Target: Type IV pilus biogenesis protein from Octadecabacter

Target sequence: MSTETTSPETALSATHVDAIDLSKPQLLGLFGGGDGPRALLRSPDGTIVTASVADVTPLGEVIAITDTYVLLRDEDATIRRLTLPA

Starting binder: DLLDEFLRGPLNFNDPGPYKAMKGGLGPEIYNLLKNIPKKVSKQQLLSLKLFIDSIKHILKNEPLSKKHRKVYKKAYKKAKKTYKKAKKIYKKQ

Folding the sequences together gives this model.
Amino acid sequence: MSTETTSPETALSATHVDAIDLSKPQLLGLFGGGDGPRALLRSPDGTIVTASVADVTPLGEVIAITDTYVLLRDEDATIRRLTLPA
Amino acid sequence: DLLDEFLRGPLNFNDPGPYKAMKGGLGPEIYNLLKNIPKKVSKQQLLSLKLFIDSIKHILKNEPLSKKHRKVYKKAYKKAKKTYKKAKKIYKKQ
């Protein structure tokens, strides 16, 4: 039993918004590396890379990795957040 | 099942190895699918399994893993592929 009035993050999970769209970048996972956190990223063309903060990837420069999301900066300086699907 | 501990373990950024941080990743949905294939399978569940399989394959190929962690990833890979085949059959049938 759950209420429908929940936090934005809880409401996002409750709507089953883990909609995977292979045409868009995906955060596949987070794990620890020797130099701190690493992210497993998938490009729309299927390319998978492992990246650390400051790495430049096909999806942009990794500017932050937390335990739930990655921030990427593209060539237009637009910041994109990729979140682990719930 | 060793997958339970692997998929649900706490995040540890100081330990290179398996997916220890499965909060919010593909882990929770994949954990449920690997444990019990539902009677109805969605396209999204198939995609989740496919992405999980690709992730494990990449990690097995490219990341330094201890003997213990490599064994767990190999088991997860095989189980995920078997589960994917079964889920795909259910999806086509429904």
């Amino acid at each position: 039993m759950s209420t429908e009035t929940t936090s934005p993050e809880t409401a996002l999970s409750a709507t089953h918004v883990d909609a995977i769209d292979l045409s868009k970048p995906q955060l596949l996972g987070l794990f620890g590396g020797g130099d701190g956190p690493r992210a497993l990223l998938r490009s729309p063309d299927g390319t998978i890379v492992t990246a650390s903060v400051a790495d430049v990837t096909p999806l942009g420069e990794v500017i932050a990795i937390t335990d739930t999301y990655v921030l990427l900066r593209d060539e237009d300086a637009t910041i994109r957040r990729l979140t682990l699907p719930a | 099942d060793l997958l339970d501990e692997f998929l649900r373990g706490p995040l540890n950024f100081n330990d290179p190895g398996p997916y220890k941080a499965m909060k919010g990743g593909l882990g929770p949905e994949i954990y449920n699918l690997l444990k019990n294939i539902p009677k109805k399978v969605s396209k999204q569940q198939l995609l989740s399994l496919k992405l999980f399989i690709d992730s494990i394959k990449h990690i097995l190929k490219n990341e330094p893993l201890s003997k213990k962690h490599r064994k767990v990833y190999k088991k997860a890979y095989k189980k995920a592929k078997k589960t994917y085949k079964k889920a795909k059959k259910i999806y086509k049938k429904q």

Nothing here is measured: all structures and effects on binding are a model's predictions.

## Step 1: Leu51

Alanine in place of the binder's Leu51 is predicted to destabilize the complex severely. From helix 3, the leucine nestles among target Ile20, Leu22, Leu28 and Arg42, whereas the alanine variant cannot be placed reliably. A methyl group is probably too small to fill this largely hydrophobic patch, and the starting design remains the current lead.

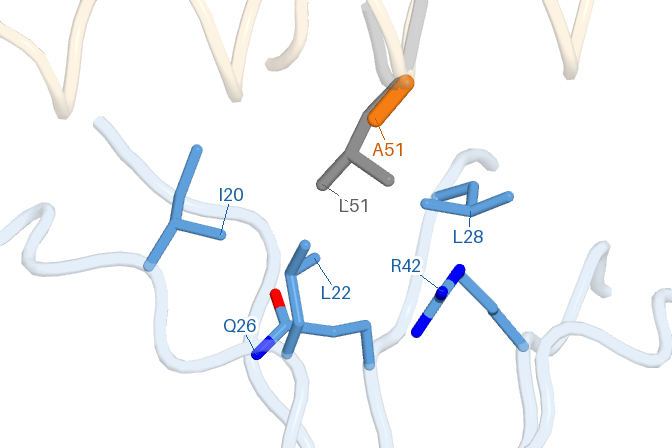
Alanine (orange) in place of Leu51 (gray), laid onto the earlier pose, with target Ile20, Leu22, Leu28 and Arg42 (blue). Throughout, dashed lines are the polar contacts of just the one model drawn; only those that persist from model to model count as bonds in the text.

## Step 2: Phe13 and Lys20

With leucine in place of Phe13 and glutamine in place of Lys20, predicted affinity increases. Binder Leu13 keeps the phenylalanine's contacts with target Phe31, Thr66 and Asp67, and trades Gly32 and Pro37 for Leu30. Gln20 grazes target Leu30 and Phe31, where the lysine had no lasting partner. Neither substitution can be credited alone, and both enter the current lead.

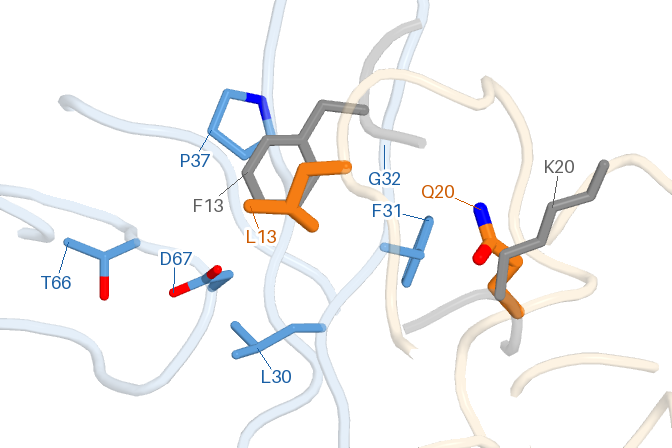
Leucine in place of Phe13 and glutamine in place of Lys20, with target Leu30, Phe31, Thr66 and Asp67.

## Step 3: Leu11 and Gly24

Phenylalanine in place of Leu11 and glutamine in place of Gly24 are predicted to reduce affinity sharply against the current lead. Gln24 sits more closely against target Leu84 than the glycine does, but Phe11 gives up the leucine's contacts with target Leu30 and Asp67. The backbone hydrogen bond from binder Gly17 to target Gly32 also disappears. Both substitutions are dropped.

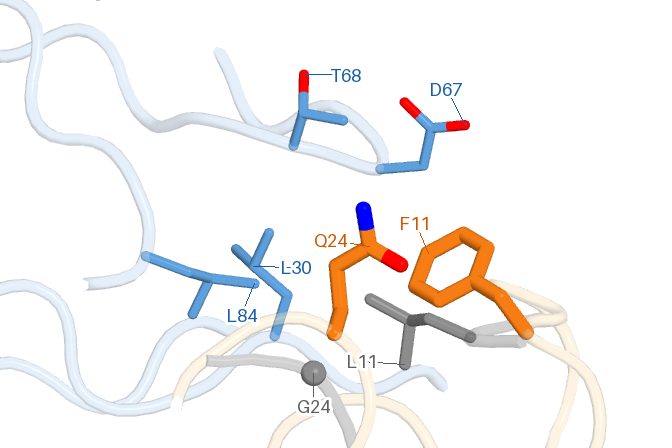
Phenylalanine in place of Leu11 and glutamine in place of Gly24, with target Leu30, Asp67 and Leu84.

## Step 4: Gln20

The variant with glutamate in place of Gln20 is expected to bind less tightly than the current lead. The light touch on target Leu30 and Phe31 vanishes, and binder Gly17 and Pro18 let go of target Gly32 and Phe31, respectively. The two side chains are similar in size, so negative charge beside a nonpolar surface is a plausible cause. Glutamine stays.

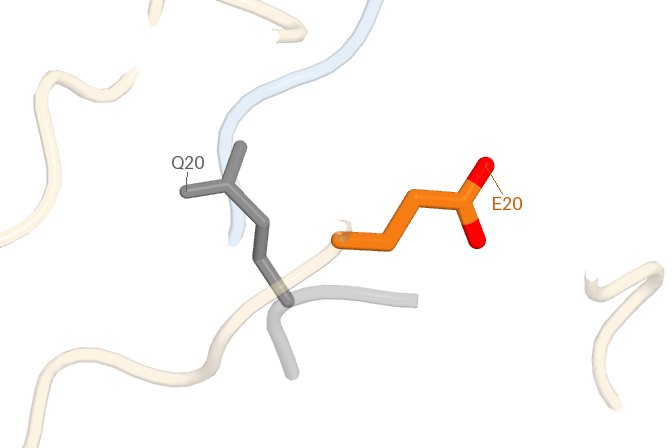
Glutamate in place of Gln20, with no target residue near enough to draw.

## Step 5: Leu47

With lysine in place of Leu47, predicted binding goes down steeply. Both side chains rest against target Ile20 and Leu22, though elsewhere binder Leu11 loses target Asp67. The likely cost is bringing a charged amine to a greasy surface, so the leucine is kept.

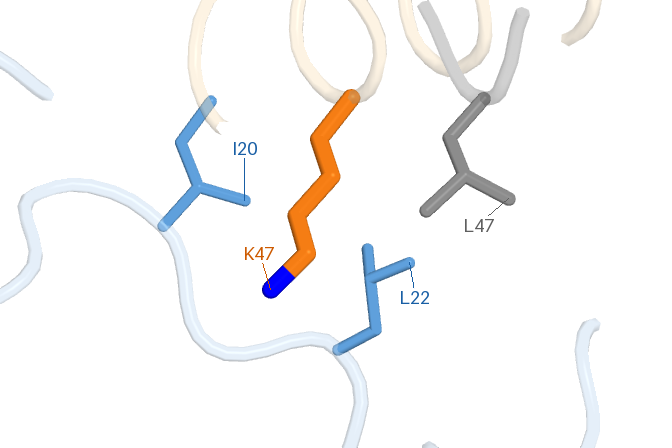
Lysine in place of Leu47, with target Ile20 and Leu22.

## Step 6: Gly25 and Gln44

Tyrosine in place of Gly25 and tryptophan in place of Gln44 greatly destabilize the modelled complex. The glycine skims target Leu84, Pro85 and Ala86, while the tyrosine leans on target Leu28 and Pro85. Trp44 still covers target Ala19 and Ile20 but lacks the glutamine's hydrogen bond to the Ile20 backbone. That loss or the added bulk could be responsible, and neither substitution is retained.

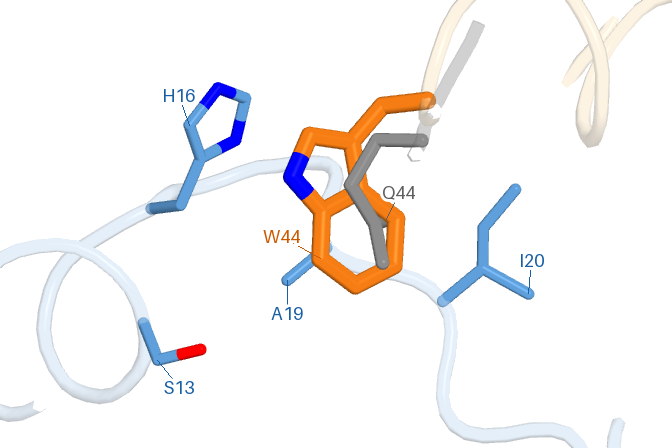
Tryptophan in place of Gln44, with target Ser13, His16, Ala19 and Ile20.

## Step 7: Leu11

As a result of tyrosine in place of Leu11, computed affinity decreases sharply. Like phenylalanine in step 3, tyrosine loses the contacts with target Leu30 and Asp67. Binder Gly17 also releases target Gly32, and binder Pro18 and Ala21 leave target Phe31. An aromatic ring here seems to unsettle the loop, and Leu11 stays.

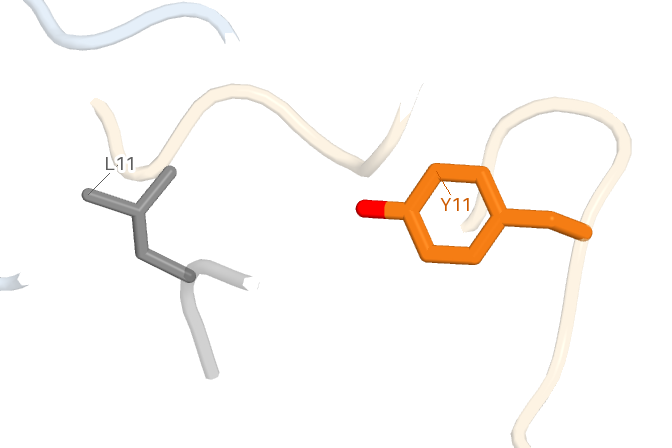
Tyrosine in place of Leu11, with the old binder laid onto the new pose and no target residue near enough to draw.

## Step 8: Leu11, Gly24, Leu26 and Leu51

Tyrosine in place of Leu11, serine in place of Gly24, phenylalanine in place of Leu26 and alanine in place of Leu51 are together predicted to reduce affinity greatly. In the current lead, these positions reach target residues including Leu30, Leu84, Pro85 and Ile20, respectively. The variant has no dependable placement and is discarded. Tyr11 and Ala51 are each damaging alone, so little can be inferred about the other two.

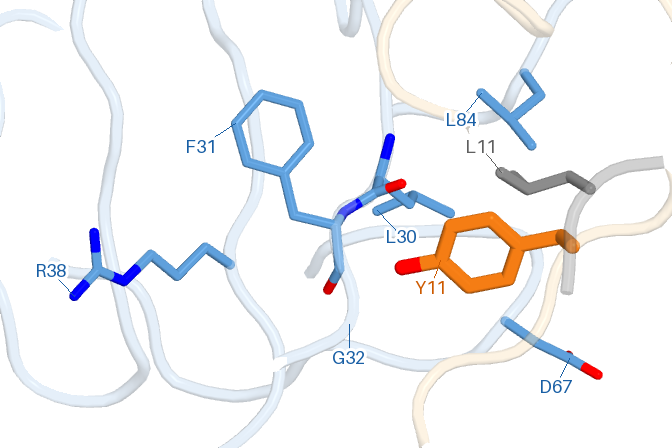
Tyrosine in place of Leu11, with target Leu30, Phe31, Gly32 and Asp67.

## Step 9: Pro16, Pro18, Ile59 and Glu63

The variant with glutamine in place of Pro16, tryptophan in place of Pro18, phenylalanine in place of Ile59 and tyrosine in place of Glu63 is expected to bind far less tightly than the current lead. Its position on the target is uncertain.

Before the change, the prolines meet target Gly32 and Phe31, and Ile59 rests on target Leu40. Glu63 forms a salt bridge with target Arg38 and a hydrogen bond with target Thr50. Lost loop rigidity, lost charge pairing and crowding are all possible causes. None of the substitutions is kept.

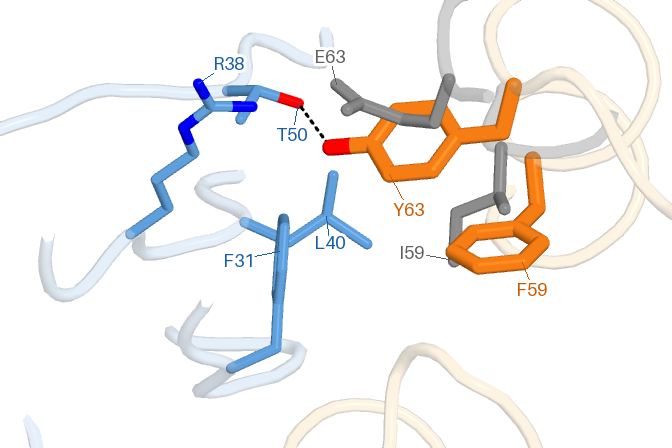
Tyrosine in place of Glu63 and phenylalanine in place of Ile59, with target Phe31, Arg38, Leu40 and Thr50.

## Step 10: Ala21

With isoleucine in place of Ala21, modelled binding goes down. The alanine sits against target Phe31, whereas the isoleucine only brushes target Leu28 and Gly29. Binder Met22 gains a backbone hydrogen bond to target Leu28, but binder Gly17 loses its bond to target Gly32. The β-branched side chain may shift how the strand lies, and it is not adopted.

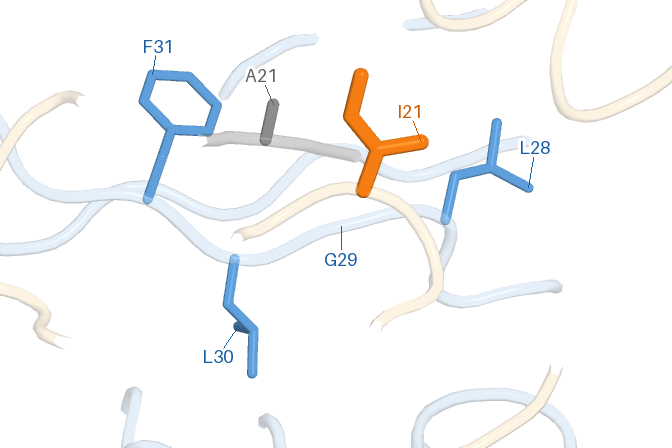
Isoleucine in place of Ala21, with target Leu28, Gly29, Leu30 and Phe31.

## Step 11: Leu13

Tyrosine in place of Leu13 is predicted to destabilize the complex strongly. Contacts with target Leu30, Phe31, Thr66 and Asp67 give way to contact with Gly32 alone. The original phenylalanine fits this site, so the added hydroxyl may matter more than the ring. The current lead is unchanged.

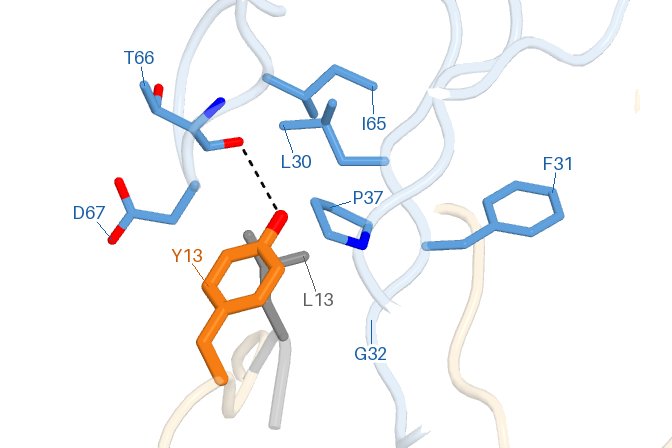
Tyrosine in place of Leu13, with target Leu30, Phe31, Gly32, Thr66 and Asp67.

## Step 12: Ala21, Gly24, Leu26 and Ser48

With tyrosine in place of Ala21, leucine in place of Gly24, asparagine in place of Leu26 and leucine in place of Ser48, predicted affinity increases. The binder shifts, and its Tyr21, Lys23 and Asn26 make new backbone hydrogen bonds with target Gly32, Leu30 and Pro85, respectively. Leu48 settles onto target Ile20, which the serine hardly reaches, while Leu24 makes only glancing contacts. Binder Leu13 loses target Leu30 and Phe31.

Better strand pairing and fuller hydrophobic cover probably outweigh the losses, though no single substitution is isolated. All four enter the current lead.

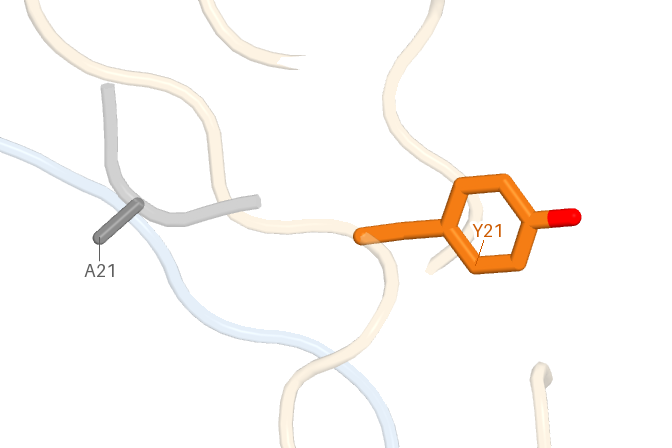
Tyrosine in place of Ala21, with the old binder laid onto the new pose and no target residue near enough to draw.

## Step 13: Gly27 and Leu47

Proline in place of Gly27 and lysine in place of Leu47 are predicted to reduce affinity relative to the current lead. Position 27 has no stable target contact either way. Lys47 gains a hydrogen bond to the backbone of target Ile20 but leaves target Leu22, and binder Asn26 loses its bond to target Pro85. The result agrees with step 5, although the proline may contribute. Both are dropped.

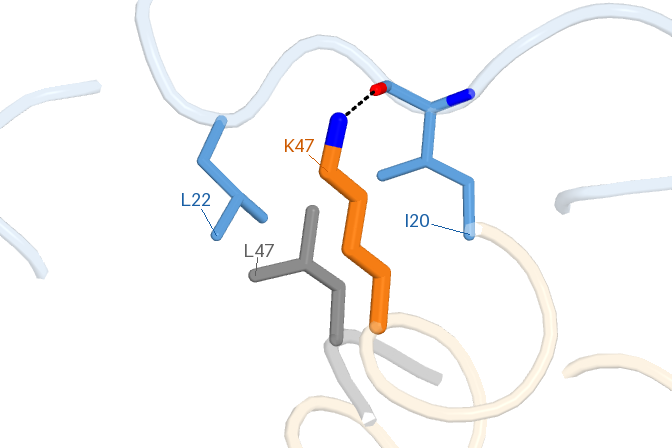
Lysine in place of Leu47, with target Ile20 and Leu22.

## Step 14: Glu29

The variant with arginine in place of Glu29 is expected to bind about as tightly as the current lead. A faint contact with target His16 is exchanged for a hydrogen bond to the backbone of target Asp18. That bond may only repay the cost of ordering a long, flexible side chain. Glu29 stays.

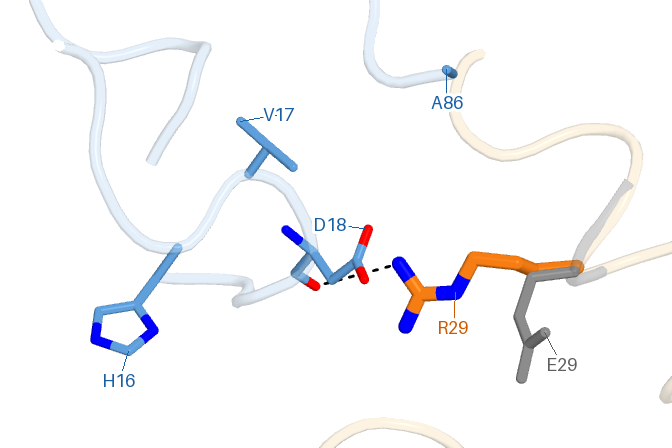
Arginine in place of Glu29, with target His16, Val17, Asp18 and Ala86.

## Step 15: Tyr73

With phenylalanine in place of Tyr73, computed binding goes up. Neither residue at this helix 4 position makes lasting contact with the target, so the contacts do not explain the gain. Phe73 joins the current lead.

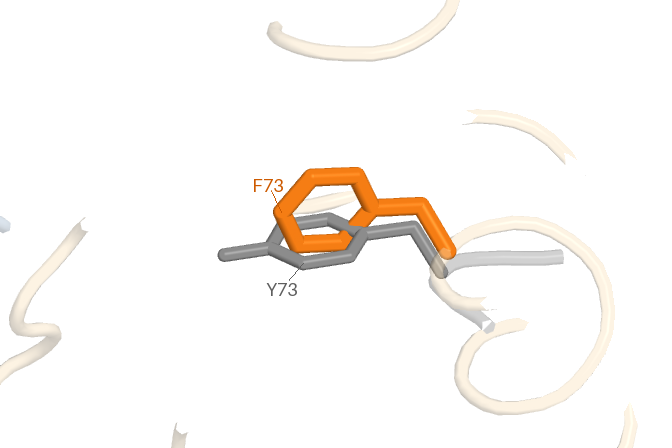
Phenylalanine in place of Tyr73, with no target residue near enough to draw.

## Step 16: Asn12

Histidine in place of Asn12 is predicted to stabilize the complex. Neither loop residue engages the target steadily, but binder Pro18 gains a backbone hydrogen bond with target Asp35. The effect may be indirect, through the loop's shape. His12 is carried forward.

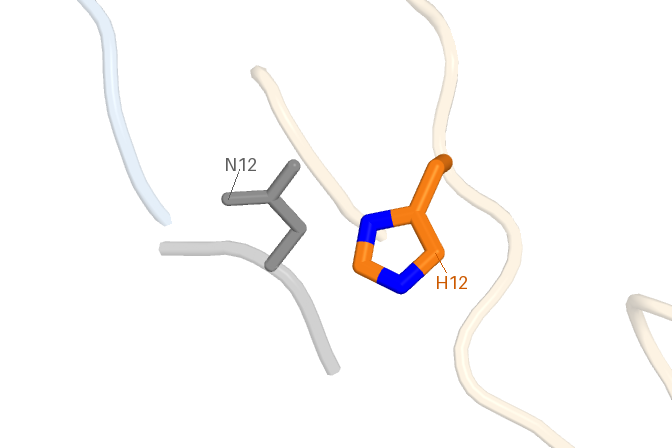
Histidine in place of Asn12, with the old binder laid onto the new pose and no target residue near enough to draw.

## The resulting design

The best design overall comes from step 16 and carries His12, Leu13, Gln20, Tyr21, Leu24, Asn26, Leu48 and Phe73. It is predicted to bind far better than the start, and its interface is modelled with confidence.

Final binder: DLLDEFLRGPLHLNDPGPYQYMKLGNGPEIYNLLKNIPKKVSKQQLLLLKLFIDSIKHILKNEPLSKKHRKVFKKAYKKAKKTYKKAKKIYKKQ

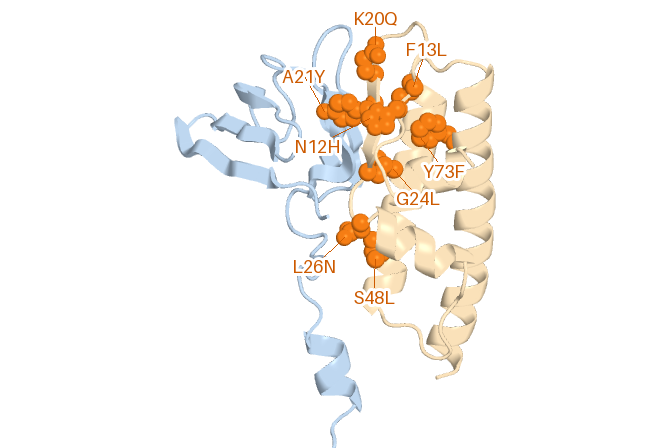
The whole final complex, with the target pale blue, the binder pale orange and side chains that differ from the start as orange spheres.

## What the target wants

The predictions favor a hydrophobic face on helix 3, with leucines at binder positions 47, 48 and 51 covering the patch around target Ile20, Leu22 and Leu28. The evidence is most direct for Leu47 and Leu51. Polar side chains flank this face: binder Gln44 bonds to the backbone of target Ile20, and binder His58 and Glu63 bond to target Thr50, though none is tested alone.

They also favor backbone pairing between binder residues 18 to 26 and target Leu28, Leu30, Gly32, Asp35 and Pro85. Aromatic or nonpolar side chains, here binder Tyr19, Tyr21, Met22 and Ile59, gather around target Phe31.

The substitutions to avoid in the binder are alanine at 51, lysine at 47, glutamate at 20, isoleucine at 21, aromatic rings at 11 and tyrosine at 13. Except for lysine at 47, these cautions come only from designs before the shift in step 12. An added contact does not by itself improve predicted binding, especially when existing packing or hydrogen bonds are lost with it.